# Fitting a nanobody to a Caulobacter response regulator

A tyrosine stands out from one helix of the target, a response regulator receiver protein from Caulobacter, and the starting nanobody gathers its CDR2 around that ring.

Target sequence: MSQAPPVRAPRVLVLDQDAAVRQALCFSLGLEGYGVEPFGDAESFVNRLQAGGVDAVIIGHAPPAIAGPPMAKAARYAGDDIAILMTATHPAADLRRAARRDGVSLIEKPLMGDALPQALEAALRGVVDAQRPGLDR

Starting nanobody: EVQLLESGGGLVQPGGSLRLSCAASGRTSGILLMAWFRQAPGKERELVSEILGGGLTYYADSVKGRFTISRDNSKNTLYLQMNSLKPEDTAVYYCNAYASINGRQQDYWGQGTLVTVSS

The two are predicted to dock like this:
């Protein structure tokens, strides 16, 4: 399947409570050609989603500060063409099942090698080919 | 803290309309999402519709085209306009706010308002 037109960089929002993770992803994904915007809190992330122009989100699941599933739901409401990725440390089986059911790409921390960049590219390609999945059907 | 107060429920005939309101007070600047849920007797609570603070919306398939969620940010009030009501819409309707307060994400619920759709 061909990629989207290359005229503009895909816009990727990163929500993670860990500043080091935000900095690393801004740097590494920026080198890959993405326009990355980092967020350390849910309120600023949700406000940004509503302004539009978002192609993907990467959500660091770390309750109670950042609960991944509600933030993924907010992203789905912001656009059915937004790719949704979630990172988690030792995700429980329930989180894994919900992510698979809801079309959320789940990546286990620690982030190693090219796992996240590859997952992001795949998720963006999959959104072009797929209908919008619902999180609370 | 966020406090939610619902109103507008009642008895209505099939095909009729009702408008539910939910007044939010307290730390409303932290609200990320607002929603209407409903719970029919003997059934689990289900999401009916949800809105982000800036106006983007979601509707359950069972209510699309019949219900409209809206929010007046100047009044901190959430609305649900329910048209073409069916007996299957009979339930207690709950207002919900999902908020980030003091760096913690949590739900707040109203007391519920009963909607009965019956001949």
């Amino acid at each position: 399947m061909s990629q989207a037109p290359p005229v503009r960089a895909p816009r990727v929002l990163v929500l993670d409570q860990d500043a080091a993770v935000r900095q690393a992803l801004c740097f590494s994904l920026g080198l890959e050609g993405y326009g990355v915007e980092p967020f350390g809190d849910a309120e600023s992330f949700v406000n940004r989603l509503q302004a539009g122009g978002v192609d993907a989100v990467i959500i660091g699941h770390a309750p109670p500060a950042i609960a991944g599933p509600p933030m993924a739901k907010a992203a789905r409401y912001a656009g059915d063409d937004i790719a949704i990725l979630m990172t988690a440390t030792h995700p429980a089986a329930d989180l894994r099942r919900a992510a698979r059911r809801d079309g959320v790409s789940l990546i286990e921390k620690p982030l190693m090698g090219d796992a996240l960049p590859q997952a992001l590219e795949a998720a963006l390609r999959g959104v072009v080919d797929a209908q919008r999945p619902g999180l609370d059907r | 803290e966020v406090q939610l107060l619902e109103s507008g429920g009642g008895l209505v005939q099939p095909g009729g309309s009702l408008r539910l309101s939910c007044a939010a007070s307290g730390r409303t600047s932290g609200i990320l999402l607002m929603a209407w849920f409903r719970q029919a007797p003997g059934k689990e609570r289900e999401l009916v519709s949800e809105i982000l603070g800036g106006g983007l919306t979601y509707y359950a398939d069972s209510v699309k085209g019949r219900f409209t969620i809206s929010r007046d940010n100047s009044k901190n009030t959430l609305y649900l306009q329910m048209n073409s009501l069916k007996p299957e819409d009979t339930a207690v309707y709950y207002c919900n706010a999902y908020a980030s307060i003091n760096g913690r994400q949590q739900d707040y619920w109203g007391q519920g308002t009963l909607v009965t759709v019956s001949s």

Every structure and every verdict on binding here is computed, with no experiment behind it. Residues are numbered sequentially along each chain, not by an antibody scheme.

The tyrosine is the target's Tyr77. It shares a helical face with Val46, Gln50, Pro70, Lys73 and Ala74, beside a loop running from Pro64 to Ala67. Each nanobody mutant is built from, and compared with, the best design so far, called the reference.

## L52S

The binder's Leu52, in CDR2, rests against the target's Val46, Gln50 and Tyr77. How would you describe the impact of L52S on binding?

Negative, the prediction says. The mutant has no reliable modelled placement. Serine is probably too small and polar to cover the surface that leucine buries.

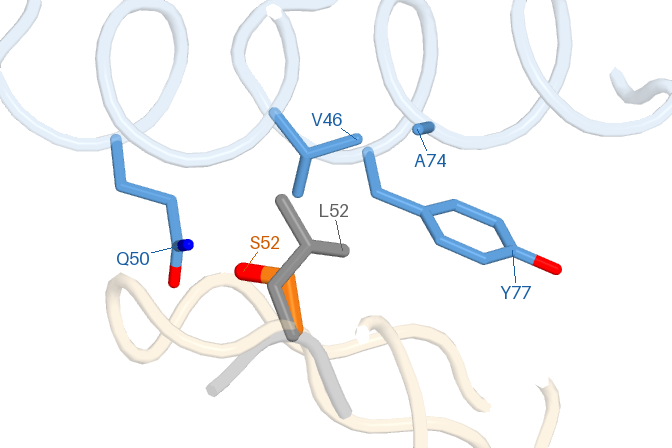
L52S is laid onto the reference pose, with the old side chain gray, the new one orange, and the target's Val46, Gln50, Ala74 and Tyr77 blue. Dashes in these pictures mark polar contacts in a single prediction; the text goes by what most predictions agree on, which may be fewer bonds.

## Y58F

Tyr58, also in the binder's CDR2, lies against the target's Tyr77. How does Y58F change affinity?

It is predicted to raise it, and this mutant becomes the reference. Phe58 meets the same target ring, so the contacts do not explain why shedding the hydroxyl helps.

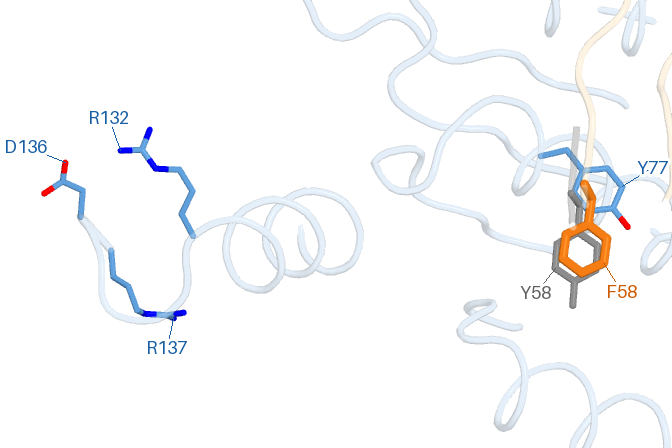
Y58F is shown with the target's Tyr77, Arg132, Asp136 and Arg137.

## L52W and R104G

The binder's Leu52 touches the target's Val46, Gln50, Ala74 and Tyr77, while Arg104 in CDR3 leans on the target's Pro64. Is the mutant with L52W and R104G a stronger binder than the reference, or a weaker one?

A much weaker one, as modelled, with no dependable pose. Tryptophan may crowd the helices and glycine may uncover Pro64, but the two effects cannot be separated.

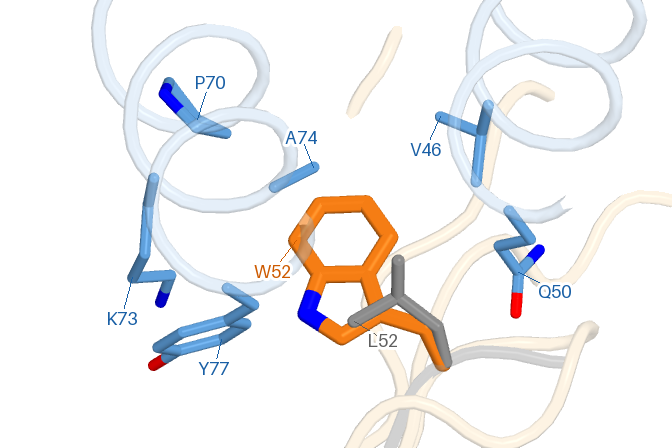
L52W is overlaid on the reference pose among the target's Val46, Gln50, Ala74 and Tyr77.

## Q105P

The binder's Gln105, in CDR3, lies along the target's Ala65, Ile66 and Ala67. It hydrogen-bonds to the backbone of Ala65 and Ala67, and its own backbone pairs with that of Pro64. Would Q105P be a gain or a loss for binding?

A large predicted loss, and the complex becomes uncertain. Proline has neither a backbone NH nor a side-chain amide, so it probably cannot sustain these bonds.

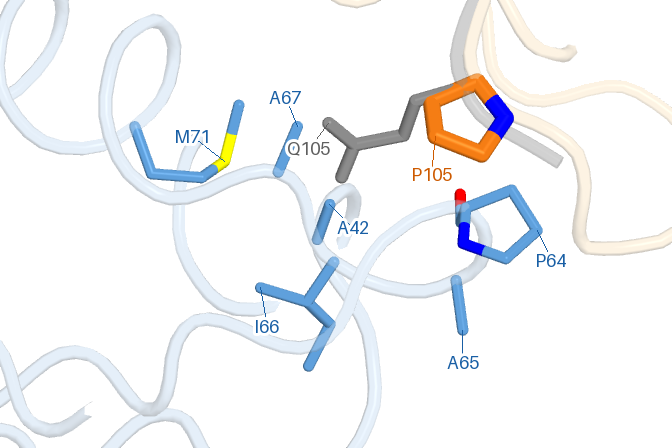
Q105P is overlaid on the reference pose beside the target's loop from Pro64 to Ala67.

## Q105V

Valine now replaces the same loop-binding glutamine. Is the Q105V mutant a poorer binder than the reference?

Yes, it is computed to be far poorer, and no trustworthy pose emerges. Valine keeps the backbone NH, so that alone seems insufficient. A short side chain, branched close to the backbone, probably cannot reach along the target's loop.

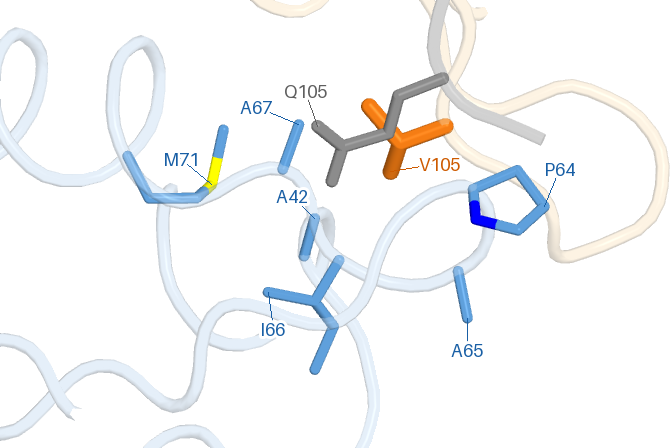
Q105V is shown with the target's Pro64, Ala65, Ile66 and Ala67.

## L33R

The binder's Leu33, in CDR1, only grazes the target's Pro70 and Ala74. What impact does L33R have on binding?

A strongly negative one, by prediction, with no settled placement. Arginine likely pushes a charge into a nonpolar patch, close to the target's positively charged Lys73.

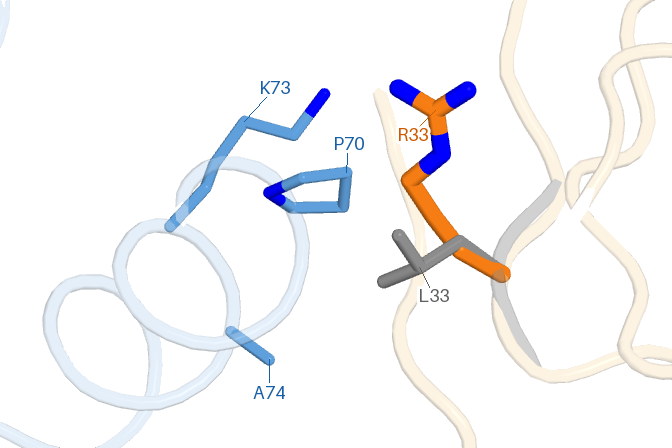
L33R is overlaid on the reference pose near the target's Pro70, Lys73 and Ala74.

## L33F and F58Y

The binder's Leu33 sits just within reach of the target's Pro70 and Ala74, and its Phe58 meets the target's Tyr77. How do L33F and F58Y together change affinity?

They raise predicted affinity, and both carry forward into the new reference. Phe33 nestles against the target's Val46, Pro70, Lys73 and Ala74, while Tyr58 stays on Tyr77. With position 58 restored, L33F is the only difference from the start, so it accounts for the gain over that design. The ring probably fills space that leucine leaves open.

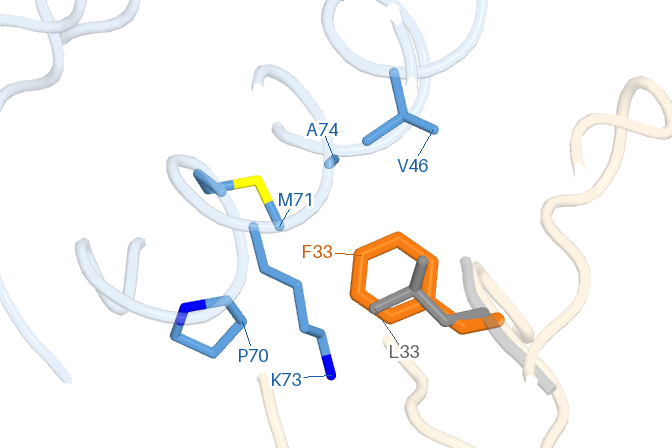
L33F is shown with the target's Val46, Pro70, Met71, Lys73 and Ala74.

## G54S

The backbone of the binder's Gly54, in CDR2, hydrogen-bonds to the target's Gln50. Does G54S make a stronger binder or a weaker one?

A weaker one, as computed. Ser54 keeps the backbone bond and adds hydrogen bonding and packing with Gln50, but the binder's Phe33 loses the target's Val46. The turn may need glycine's flexibility to seat the rest of the interface.

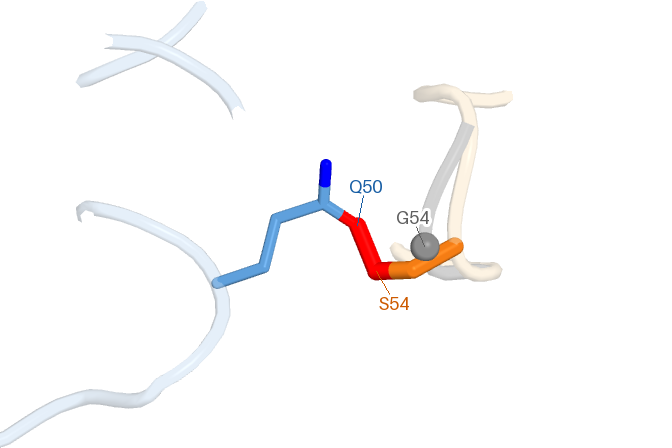
G54S is shown beside the target's Gln50.

## F33P and G103A

The binder's Phe33 covers the target's Val46, Pro70, Lys73 and Ala74, while Gly103 in CDR3 brushes the target's Pro64 and Ala65. Would F33P with G103A be a gain or a loss?

A large loss in predicted binding, with no reliable pose. Proline removes the ring and may distort the backbone, though the alanine could contribute too.

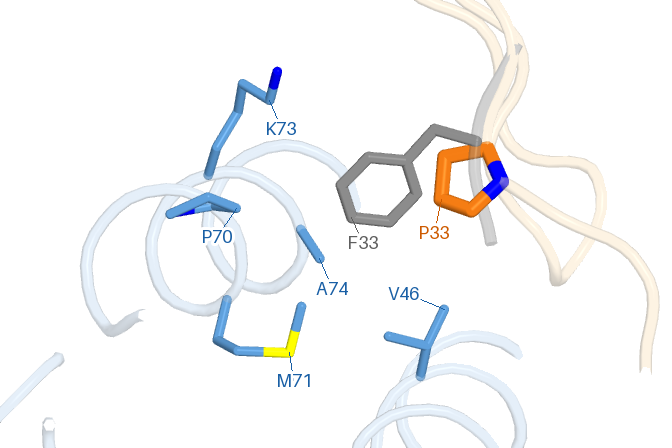
F33P is overlaid on the reference pose near the target's Val46, Pro70, Lys73 and Ala74.

## L52S and R104F

The binder's Leu52 sits among the target's Val46, Gln50, Ala74 and Tyr77, and its Arg104 touches the target's Pro64. Does pairing L52S with R104F give a poorer binder?

Yes, a far poorer one in the model. Phe104 still touches Pro64, but Ser52 trades leucine's packing for a hydrogen bond to Gln50. The binder's Leu32, Phe33 and Gly55 also lose their holds on the target's Ala42, Val46 and Gln50, respectively. L52S is unfavorable alone, so lost nonpolar packing probably explains part of the drop.

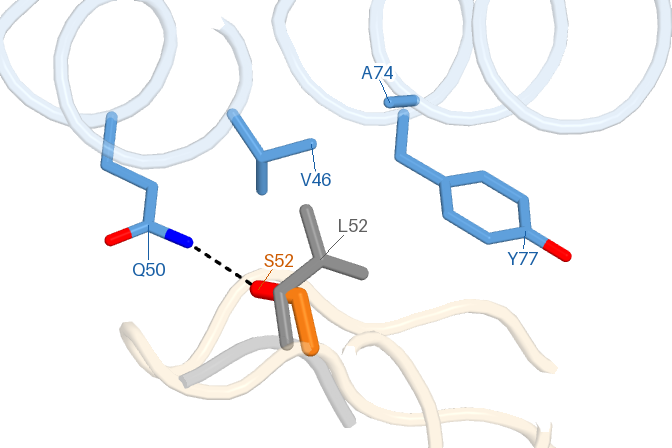
L52S is shown with the target's Val46, Gln50, Ala74 and Tyr77.

## Y98G

The binder's Tyr98, in CDR3, rests on the target's Pro70. How would you describe the effect of Y98G on binding?

Strongly negative, according to the prediction, and the placement becomes unreliable. Aromatic rings pair well with proline, and glycine probably leaves a gap while loosening CDR3.

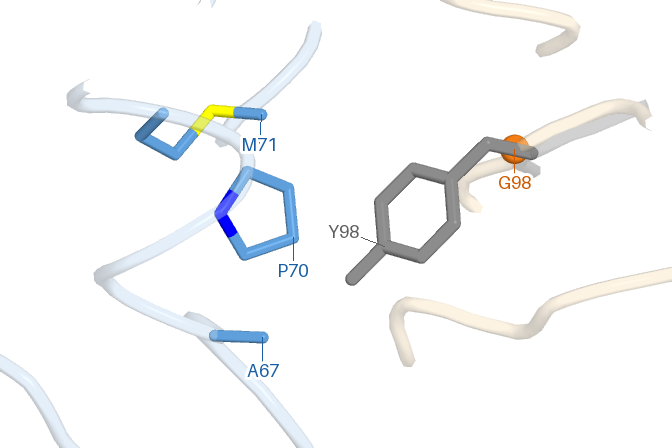
Y98G is shown with the target's Ala67, Pro70 and Met71.

## G55A and Q105L

The backbone of the binder's Gly55, in CDR2, bonds to the target's Gln50, and the binder's Gln105 bonds along the target's loop. What do G55A and Q105L do to affinity?

They are expected to lower it. Ala55 hardly reaches Gln50. Leu105 keeps the backbone pairing with the target's Pro64 and touches Ala42 and Ile66, but the bonds to Ala65 and Ala67 disappear. The binder's Phe33 exchanges the target's Val46 for Tyr77, and its Leu32 and Leu52 slip off the target's Ala42 and Gln50. New nonpolar contacts apparently do not repay the lost hydrogen bonds, though neither swap can be blamed alone.

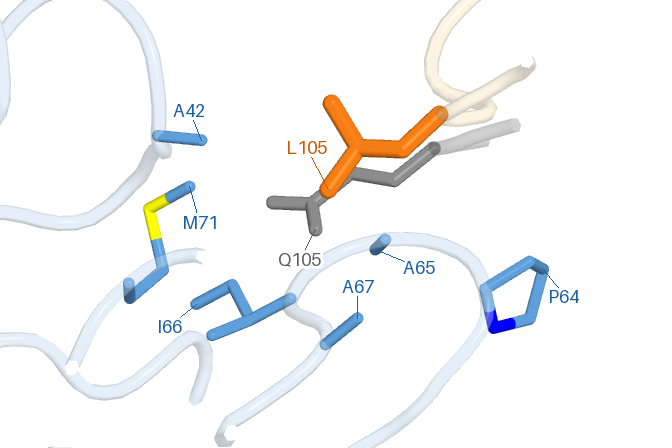
Q105L is shown with the target's Ala42 and its loop from Pro64 to Ala67.

## Y58R

The binder's Tyr58 sets its ring against the target's Tyr77. Which better describes the Y58R mutant, stronger or weaker than the reference?

Weaker, by prediction. Arg58 still meets Tyr77, but the binder's Leu56 loses the target's Ala78. A flexible, charged chain may support this edge of CDR2 less well than a ring does.

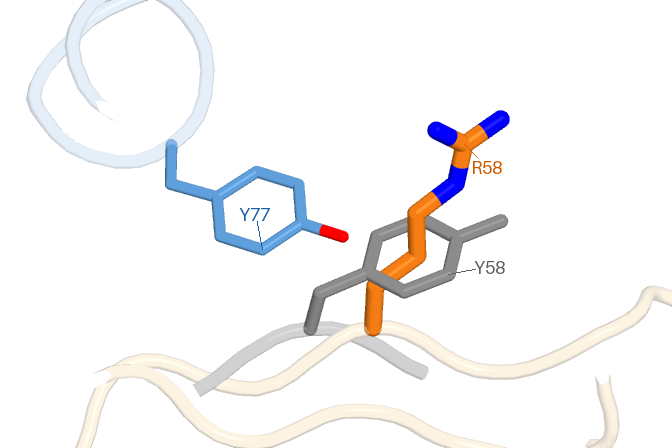
Y58R is shown beside the target's Tyr77.

## Y98F

The ring of the binder's Tyr98 lies on the target's Pro70. Would Y98F be a gain or a loss for binding?

A predicted gain, and this mutant becomes the reference. Phe98 stays on Pro70, while the binder's Phe33 leaves the target's Lys73 and its Gln105 loses the bond to the target's Ala65. These contacts do not explain the gain, though the hydroxyl may be costly to bury here.

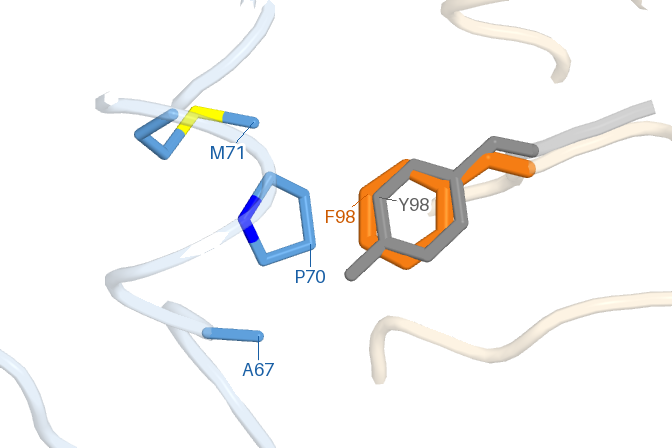
Y98F is shown with the target's Ala67, Pro70 and Met71.

## T28G

The binder's Thr28, in CDR1, makes no lasting contact with the target. Is the T28G mutant a poorer binder?

No, it is modelled as about equivalent, and the reference keeps threonine. Gly28 does not engage the target either, which likely explains the indifference.

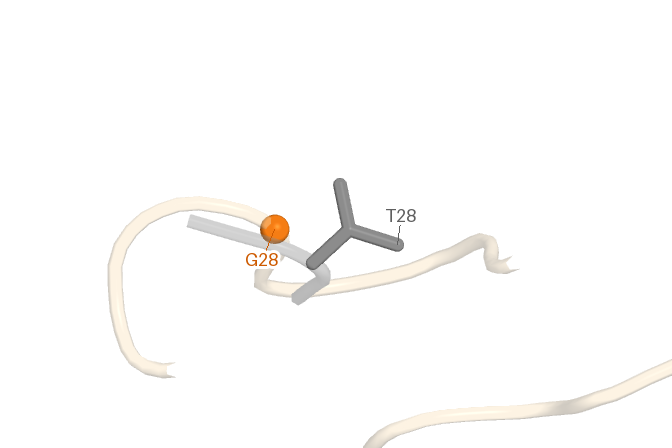
T28G is shown with no target residue near enough to draw.

## G54S alongside Phe98

The binder's Gly54 still bonds through its backbone to the target's Gln50. What is the impact of G54S in this reference?

Negative, as computed. This time Ser54 makes no consistent contact, the binder's Gly55 and Leu56 lose their backbone bonds to Gln50, and its Phe33 again leaves the target's Val46. Both serine mutants suggest that this turn seats the binder better with glycine.

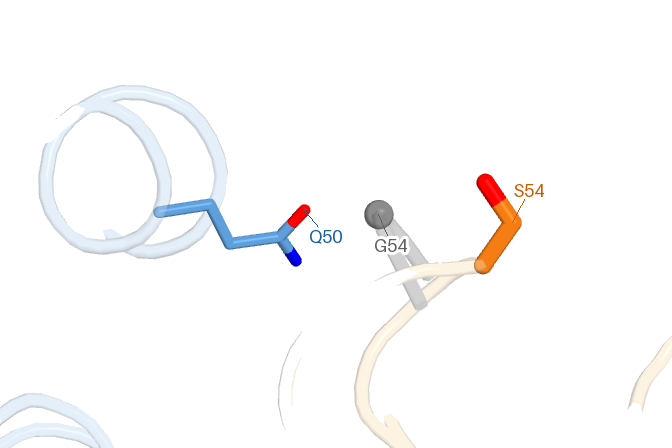
G54S is shown next to the target's Gln50.

## Q105V alongside Phe98

The binder's Gln105 now bonds to the target's backbone at Pro64 and Ala67 and lies against Ala65 and Ile66. How does Q105V change affinity here?

It sharply lowers predicted affinity, again leaving no dependable pose. Phe98 apparently cannot make up for the loss of glutamine's reach and hydrogen bonding.

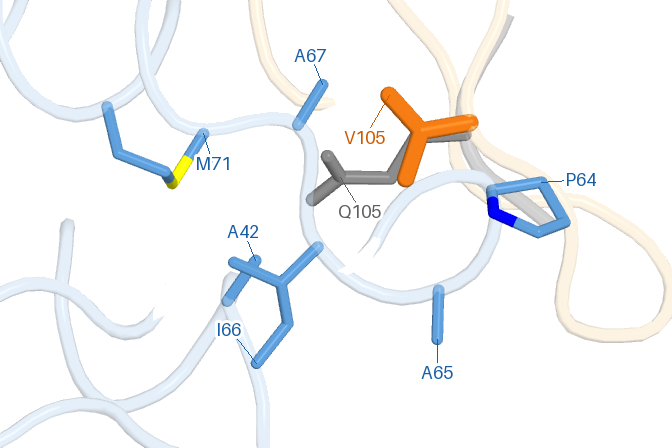
Q105V is overlaid on the reference pose beside the target's Pro64, Ala65, Ile66 and Ala67.

## L33F and Y98F together

The best design overall differs from the start by L33F and Y98F. It is predicted to bind far better, and its interface is modelled with confidence.

Final nanobody: EVQLLESGGGLVQPGGSLRLSCAASGRTSGILFMAWFRQAPGKERELVSEILGGGLTYYADSVKGRFTISRDNSKNTLYLQMNSLKPEDTAVYYCNAFASINGRQQDYWGQGTLVTVSS

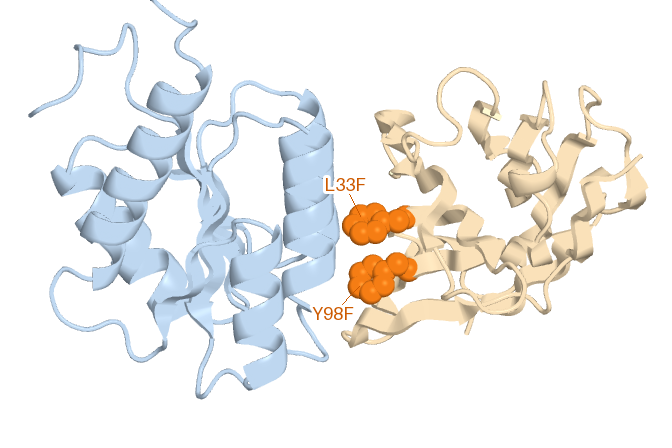
The whole final complex shows the target in pale blue and the binder in pale orange, with the L33F and Y98F side chains as orange spheres.

So what does this target want from a binder?

On the helical face, the predictions favor well-fitted nonpolar side chains. The binder's Phe33 covers the target's Val46, Pro70, Met71 and Ala74, and its Phe98 joins in on Pro70. Around the target's Tyr77, they favor leucine at binder position 52 and an aromatic ring at 58, where phenylalanine beats tyrosine in the only direct comparison. The binder's Glu50 forms a salt bridge with the target's Lys73 and a hydrogen bond to Tyr77, and its Leu32 touches the target's Ala42 and Glu43, though neither position is varied.

At the polar edges, the predictions favor a glycine-rich CDR2 turn, with Gly54, Gly55 and Leu56 offering their backbone to the target's Gln50, and glutamine at binder position 105 to bond along the target's loop. In the binder, they argue against arginine at 33 or 58, serine at 52 or 54, glycine at 98, and proline or valine at 105.